# Exploring an antibody interface with a streptococcal phage-related protein

The target is a phage-related protein from Streptococcus, possibly a single domain of it: MHTIYFYKDKHGNQPVLDYMKELASLNSKDSRIKLNKLNDYIELLSQQGTRAGEPYIKHLEAEIWELRPLRDRILFVAWIDGSFVLLHHFVKKTQKTPRREIEKAKRELQDLKERGLKDEE

The starting antibody Fv, numbered sequentially along each chain: VH: QVELVQSGAEVKKPGESLKISCKGSGYSFGFYLIGWVRQAPGKGLEWMGIIWPGDSDTRYSPSFQGQVTISADKSISTAYLQWSSLKASDTAMYYCARPLNIVTASVFDYWGQGTLVTVSS VL: DIALTQPASVSGSPGQSITISCTGTSSDVGYLDLVSWYQQHPGKAPKLMIYEVSERPSGVSNRFSGSKSGNTASLTISGLQAEDEADYYCSSSADSGTSVVFGGGTKLTVL

Folding the sequences together gives this model.
Amino acid sequence: MHTIYFYKDKHGNQPVLDYMKELASLNSKDSRIKLNKLNDYIELLSQQGTRAGEPYIKHLEAEIWELRPLRDRILFVAWIDGSFVLLHHFVKKTQKTPRREIEKAKRELQDLKERGLKDEE
Amino acid sequence: QVELVQSGAEVKKPGESLKISCKGSGYSFGFYLIGWVRQAPGKGLEWMGIIWPGDSDTRYSPSFQGQVTISADKSISTAYLQWSSLKASDTAMYYCARPLNIVTASVFDYWGQGTLVTVSS
Amino acid sequence: DIALTQPASVSGSPGQSITISCTGTSSDVGYLDLVSWYQQHPGKAPKLMIYEVSERPSGVSNRFSGSKSGNTASLTISGLQAEDEADYYCSSSADSGTSVVFGGGTKLTVL
Repeated sequence: MHTIYFYKDKHGNQPVLDYMKELASLNSKDSRIKLNKLNDYIELLSQQGTRAGEPYIKHLEAEIWELRPLRDRILFVAWIDGSFVLLHHFVKKTQKTPRREIEKAKRELQDLKERGLKDEE
Repeated sequence: QVELVQSGAEVKKPGESLKISCKGSGYSFGFYLIGWVRQAPGKGLEWMGIIWPGDSDTRYSPSFQGQVTISADKSISTAYLQWSSLKASDTAMYYCARPLNIVTASVFDYWGQGTLVTVSS
Repeated sequence: DIALTQPASVSGSPGQSITISCTGTSSDVGYLDLVSWYQQHPGKAPKLMIYEVSERPSGVSNRFSGSKSGNTASLTISGLQAEDEADYYCSSSADSGTSVVFGGGTKLTVL
């Protein structure tokens, strides 16, 4: 089993966790479906790591990976001791992952490398 | 095997403090919220509140806001329910529960065995 | 201010089917799409029997089924057995899915 962490930025925001809390606060069938899929895919990552492969998980470039529940995308990285850190989410609007989202994930990874995760997750 | 193990029964006097615990195992403790549910003798179930152990974000039922403190220590996979000054009306069975979903408290799939708290003169 | 109303008790004989109702107060029909049912034997923790109106967790007998019509959710137990004698609670989300409401509970007696 692989430990999964939520990235927390220097302002205290946890983009993936905050999104999941937002979905949980909505009272709609659509938000329930999205939240259940996010949960299923995070559990799959925890159980199988990146070996789960497509269509669930895709390598993008460098250290950046993508979890693919429905139209949601979660960018993540492998971390210490076989763990993973979920960086942020976005909603798919095109076939390819937008360059800006990959660059954001790289900035988040750099921030993670500078500040660590030991006492934050 | 997901398991929630609660601390043992307590017999207390009005005005005393108390902290009871709920230890989770068999899953990534910091990922799932923990809910607390009260059941007074011969009465129904009452939702008290929840905590996300990953960031210690807490939400209370209006009936219990300011009456109890919910906390967690993710380093030992343990959630807590705490009173600063017990009342006789706090006599009840207290359950911790983990939801089916990472962040929603609407469906409790796993329950602790309960902690009986008796407050009497 | 959402409330779930259940009958205080129901009874049936072994082999019969029984239904326990759970009626929401007025306003937010959407929250009944998230109704769950719990079984509780004396001295034991509740056990999840049904979620999302009609979904059955792994390990729960198909004698237990759930449904919804209008502002009322129903739990149906077919082929009633002595061990089904317990308290049953409905539950649903409130306040945009961040809080929980339980019904008052229904005592099922098997005669």

All structures and binding effects described here are computed predictions, not measurements.

## Heavy-chain CDR-H3 and CDR-H2

The first variant is heavy-chain N101V, in CDR-H3, where the asparagine rests against target L35 and hydrogen-bonds to target N36. The substitution is predicted to stabilize the complex and becomes the template for further changes. Valine gives up the hydrogen bond but touches both L35 and N39, suggesting that nonpolar packing is worth more on this stretch of target helix.

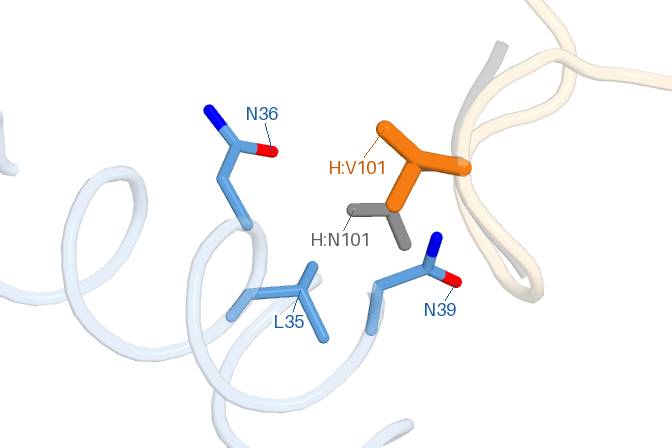
Heavy-chain N101V beside target L35, N36 and N39, with the old side chain gray, the new one orange and target residues blue. Throughout, dashed lines are the polar contacts of just the one model drawn; the description keeps to bonds found in a majority of the models.

Heavy-chain D55L replaces a CDR-H2 aspartate that hydrogen-bonds to target Q14 and forms a salt bridge with target K21. By the model, this variant is far less likely to bind, and the template stays. The leucine cannot be placed reliably, but it can form neither polar interaction, which may explain the loss.

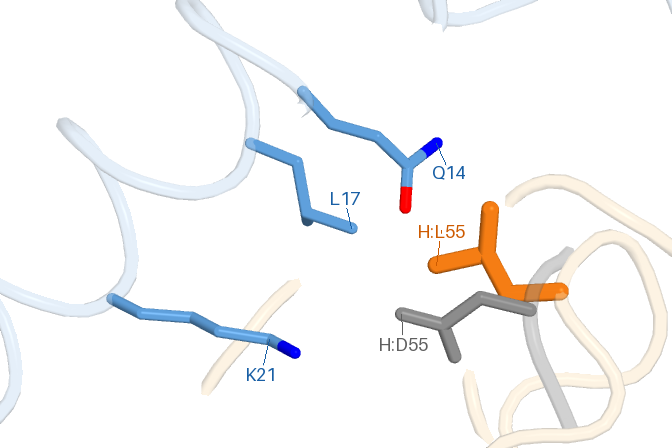
Heavy-chain D55L with target Q14, L17 and K21.

## Light-chain CDR-L1

Light-chain L34Q changes a leucine lying against target R32. Predicted binding is about the same, so leucine stays. Glutamine keeps the contact, which suggests that it does not depend on a purely hydrophobic side chain.

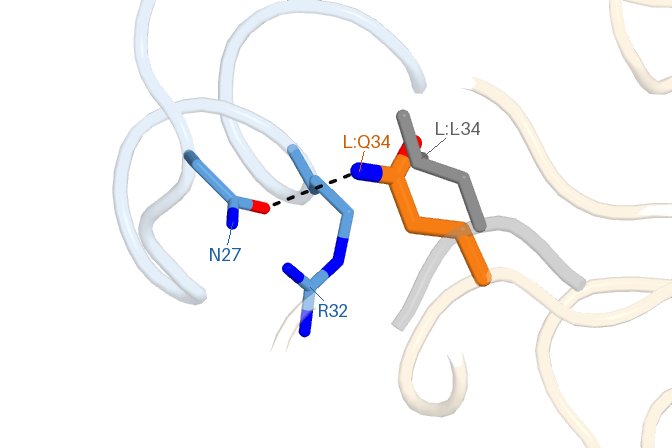
Light-chain L34Q with target N27 and R32.

Light-chain D28T alters an aspartate with no consistent target contact. The variant is expected to bind about as well as the template and is set aside. Threonine does not engage the target either, probably the reason so little changes.

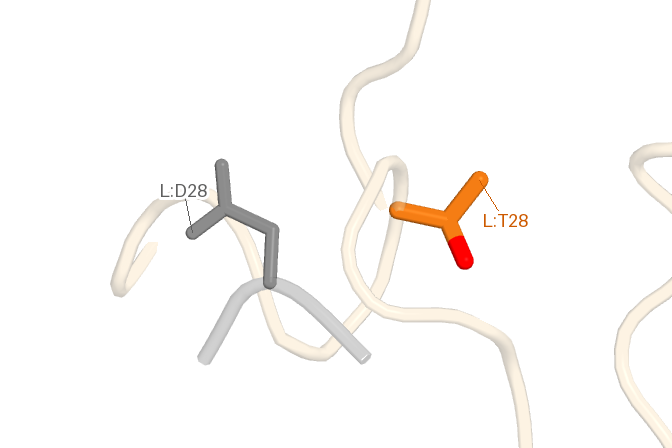
Light-chain D28T, with the old binder overlaid on the new pose and no target residue near enough to draw.

## Heavy-chain CDR-H1 and CDR-H2

In CDR-H1, heavy-chain S28F replaces a serine that hydrogen-bonds to the backbone of target I4. A weaker binder is expected, and serine is retained. The model leaves the ring's placement uncertain, though phenylalanine lacks the hydroxyl and may be too bulky so close to the target strand.

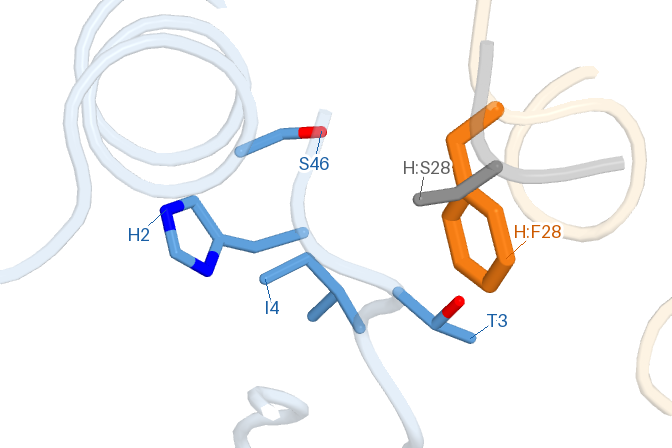
Heavy-chain S28F with target H2, T3, I4 and S46.

Nearby, heavy-chain G26Y adds a large side chain where glycine only grazes target M1. The predicted stability of the complex hardly moves, and the template is unchanged. Tyrosine also just brushes M1, apparently finding little surface to bury.

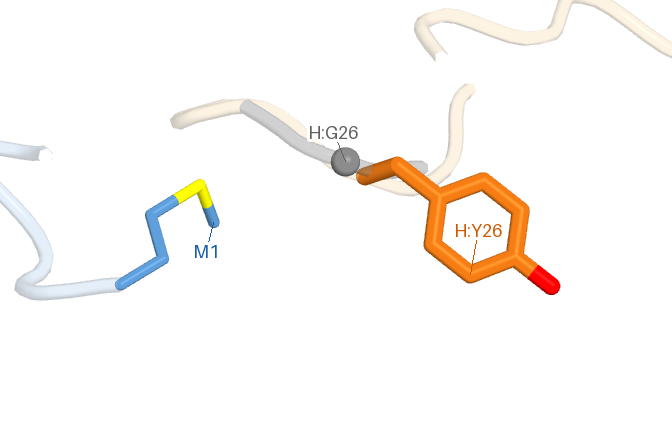
Heavy-chain G26Y with target M1.

Heavy-chain W52Y swaps the CDR-H2 aromatic that lies against target K21. By the model, binding is about as likely as before, so tryptophan remains. Tyrosine meets the same lysine, and either ring seems able to support its long aliphatic stem.

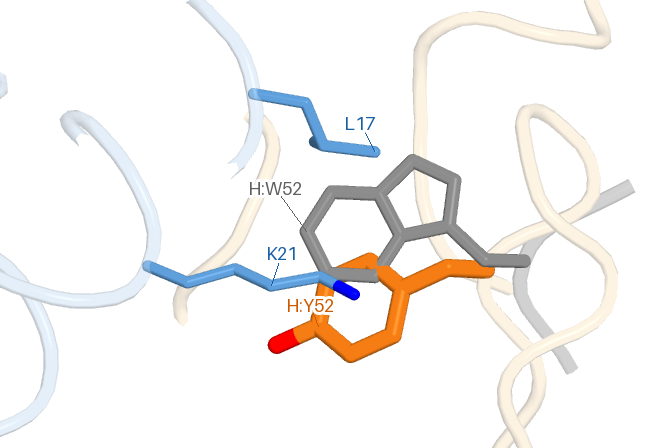
Heavy-chain W52Y with target L17 and K21.

Heavy-chain F31L changes a CDR-H1 phenylalanine nestled against target I4, F6, I42 and L86. This variant is expected to be a much stronger binder and becomes the template. Leucine keeps I4, F6 and I42 but no longer reaches L86, while neighboring heavy-chain Y32 gains a hydrogen bond to target N39. A smaller hydrophobic side chain may let the loop settle more comfortably on this patch of strand and helix.

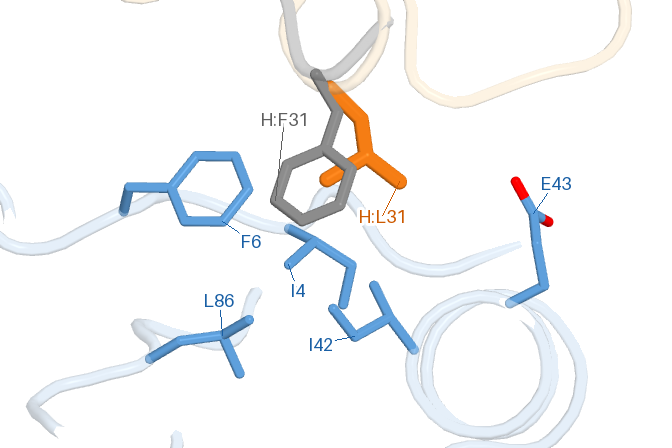
Heavy-chain F31L with target I4, F6, I42, E43 and L86.

## The light chain around target S25 to N27

Light-chain G30R replaces a CDR-L1 glycine in faint contact with target N27. It is predicted to leave stability essentially unchanged and is not adopted. The arginine forms a backbone hydrogen bond with N27, but that contact brings no evident benefit.

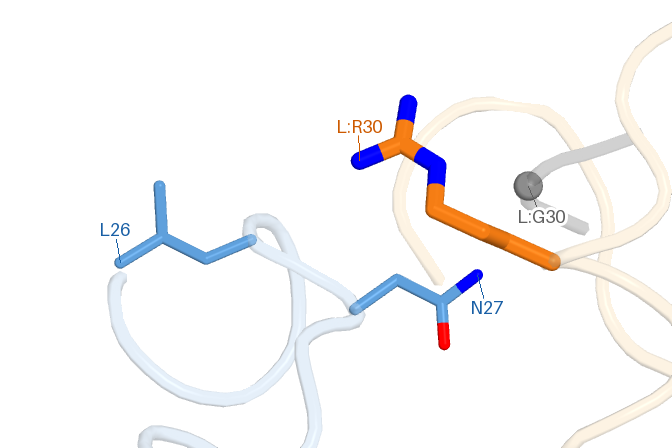
Light-chain G30R with target L26 and N27.

In CDR-L3, light-chain S96N enlarges a serine that skims target S25. The model finds the variant about equally likely to bind, and serine stays. Asparagine sits more fully against S25, though the added contact is apparently too modest to matter.

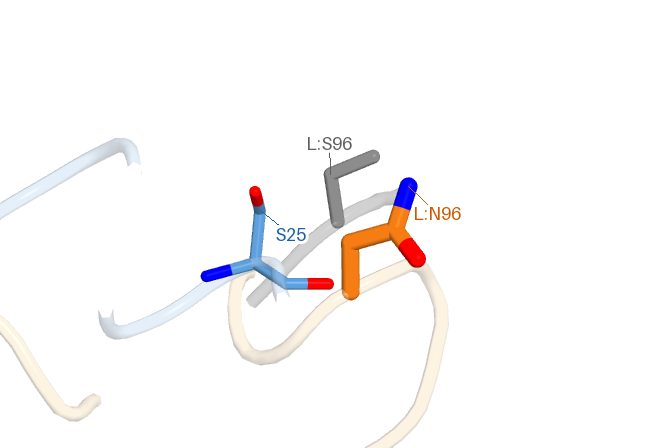
Light-chain S96N with target S25.

Light-chain L32W changes a CDR-L1 leucine that makes no lasting contact with the target. The variant is more likely to bind, by the model, and takes over as the template. Tryptophan lies across target S25, L26 and N27, and light-chain Y31 gains a backbone hydrogen bond to N27. The broad indole probably spans a gap that leucine could not, just where the target helix gives way to a loop.

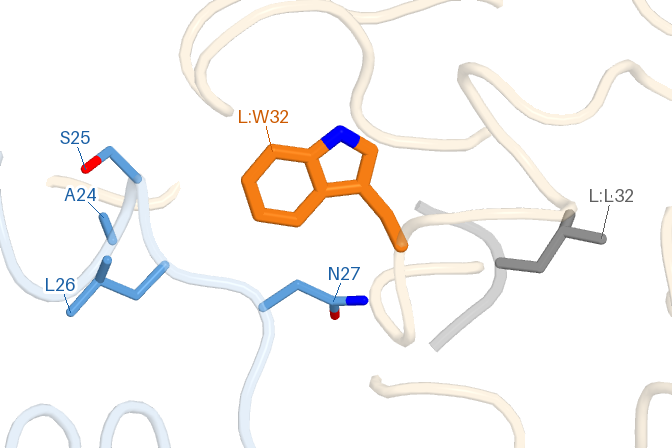
Light-chain L32W with target A24, S25, L26 and N27.

## Across the heavy-chain loops

Heavy-chain I102H replaces a CDR-H3 isoleucine that contacts target M20, N39 and I42 and makes a backbone hydrogen bond to N39. The substitution is predicted to destabilize the complex and is dropped. Histidine preserves those contacts and adds another hydrogen bond to N39. However, heavy-chain L31 loses target I42, and heavy-chain D55 trades its hydrogen bond to target Q14 for contact with target L17. The polar ring may suit this largely hydrophobic site poorly and shift the neighboring loops.

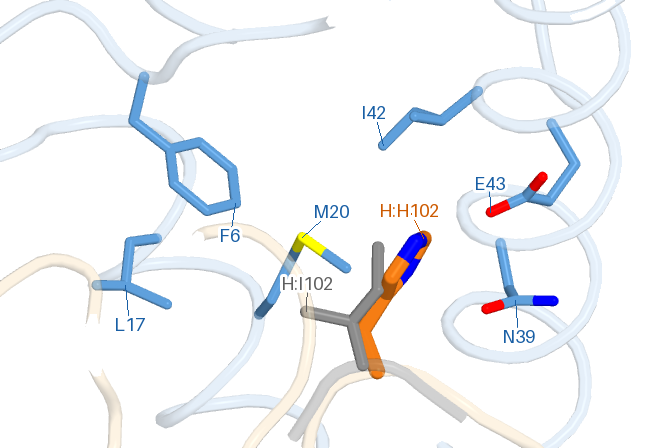
Heavy-chain I102H with target F6, L17, M20, N39, I42 and E43.

Heavy-chain D55N removes the charge from an aspartate that, in the current template, touches and hydrogen-bonds to target Q14. The result is expected to be a weaker binder, so aspartate stays. Asparagine only brushes target K8, Q14, L17 and E120. Heavy-chain K74 gains packing against target D119, but heavy-chain W52 loses target K21 and light-chain W32 loses target L26. Since both leucine and the similarly shaped asparagine fall short, the carboxylate itself probably matters here, near the target's lysines.

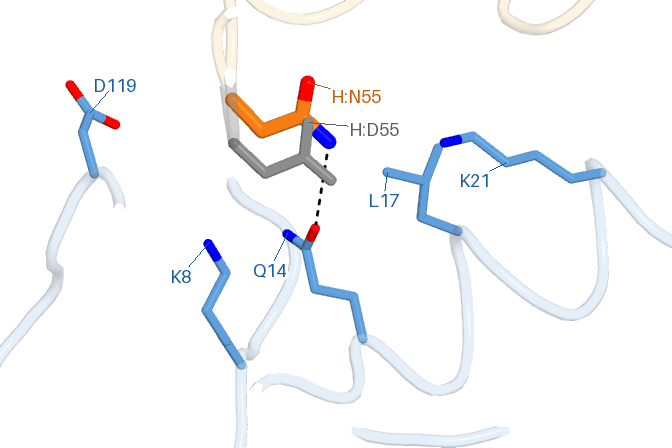
Heavy-chain D55N with target K8, Q14, L17, K21 and D119.

Heavy-chain G26N returns to the glycine that grazes target M1. No real change in binding is predicted, and glycine is kept. Like tyrosine, asparagine makes only glancing contact with M1, consistent with a tolerant position at the rim.

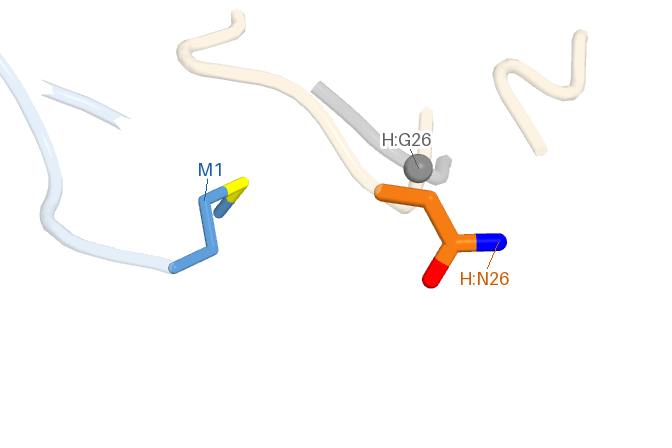
Heavy-chain G26N with target M1.

## CDR-L3, CDR-H1 and CDR-L1

Light-chain S96D puts a negative charge where serine lightly touches target S25. The model makes this variant less likely to bind, and it is not carried forward. Aspartate skims target A24 and S25, while light-chain W32 loses its packing against target L26 and N27. Because asparagine is tolerated here, charge is a likelier cause than size, perhaps because the carboxylate finds no partner.

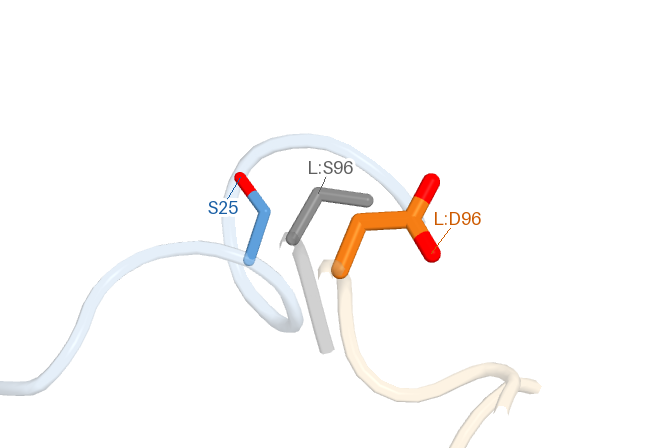
Light-chain S96D with target S25.

Heavy-chain L31F restores the original phenylalanine where leucine contacts target I4, F6 and I42. The reversal is predicted to destabilize the complex, so leucine remains. The ring again reaches target L86 as well, supporting the idea that fit matters more here than extra contact.

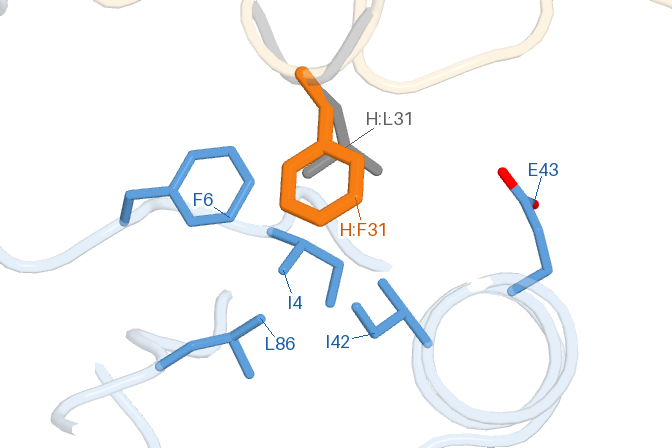
Heavy-chain L31F with target I4, F6, I42, E43 and L86.

Light-chain L34V shortens a leucine that now only just reaches target R32. A weaker binder is expected, and the template stands. Valine has no consistent target contact, and light-chain W32 loses target L26. Given that the longer glutamine was tolerated in an earlier template, valine may be too short, or its branching next to the backbone may disturb CDR-L1.

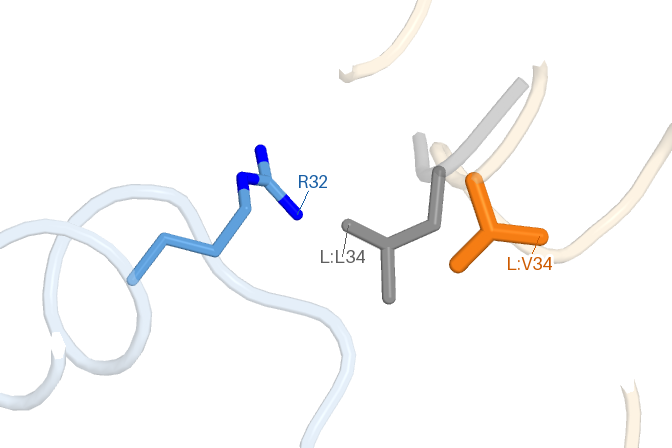
Light-chain L34V with target R32.

## What this target wants from a binder

The best design combines heavy-chain N101V+F31L with light-chain L32W. It is expected to be a much stronger binder than the starting antibody, and its interface is modelled with confidence.

Its sequence: VH: QVELVQSGAEVKKPGESLKISCKGSGYSFGLYLIGWVRQAPGKGLEWMGIIWPGDSDTRYSPSFQGQVTISADKSISTAYLQWSSLKASDTAMYYCARPLVIVTASVFDYWGQGTLVTVSS VL: DIALTQPASVSGSPGQSITISCTGTSSDVGYWDLVSWYQQHPGKAPKLMIYEVSERPSGVSNRFSGSKSGNTASLTISGLQAEDEADYYCSSSADSGTSVVFGGGTKLTVL

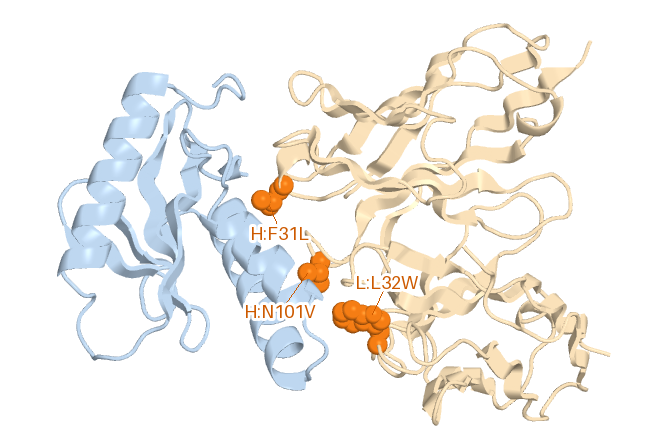
The whole final complex, with the target pale blue, the binder pale orange and side chains that differ from the start as orange spheres.

The predictions favor an aliphatic center on the heavy chain: L31 against target I4, F6 and I42, and V101 and I102 against the helical surface formed by target M20, L35, N39 and I42. On the light chain they favor a broad aromatic, W32, across target S25 to N27, flanked by backbone hydrogen bonds from light-chain Y31 and D33 to target N27.

Around that center, they favor keeping polar anchors: a small hydrogen-bonding serine at heavy-chain 28 for the backbone of target I4, and an aspartate at heavy-chain 55 for target Q14. Other modelled contacts come from positions that were never varied, so their importance is untested. These include heavy-chain Y32 with target N39 and E43, heavy-chain V103 with target M20, K21 and L35, and light-chain E52 with target R32 and N36, along with salt bridges from heavy-chain D57 and K74 to target K21 and D119, respectively.

On the heavy chain, the predictions argue against phenylalanine at 28 or 31, histidine at 102 and loss of the charge at 55. On the light chain, they disfavor aspartate at 96 and the short, branched valine at 34. Overall, they favor side chains that fit their own patch while leaving the neighboring loops' contacts intact.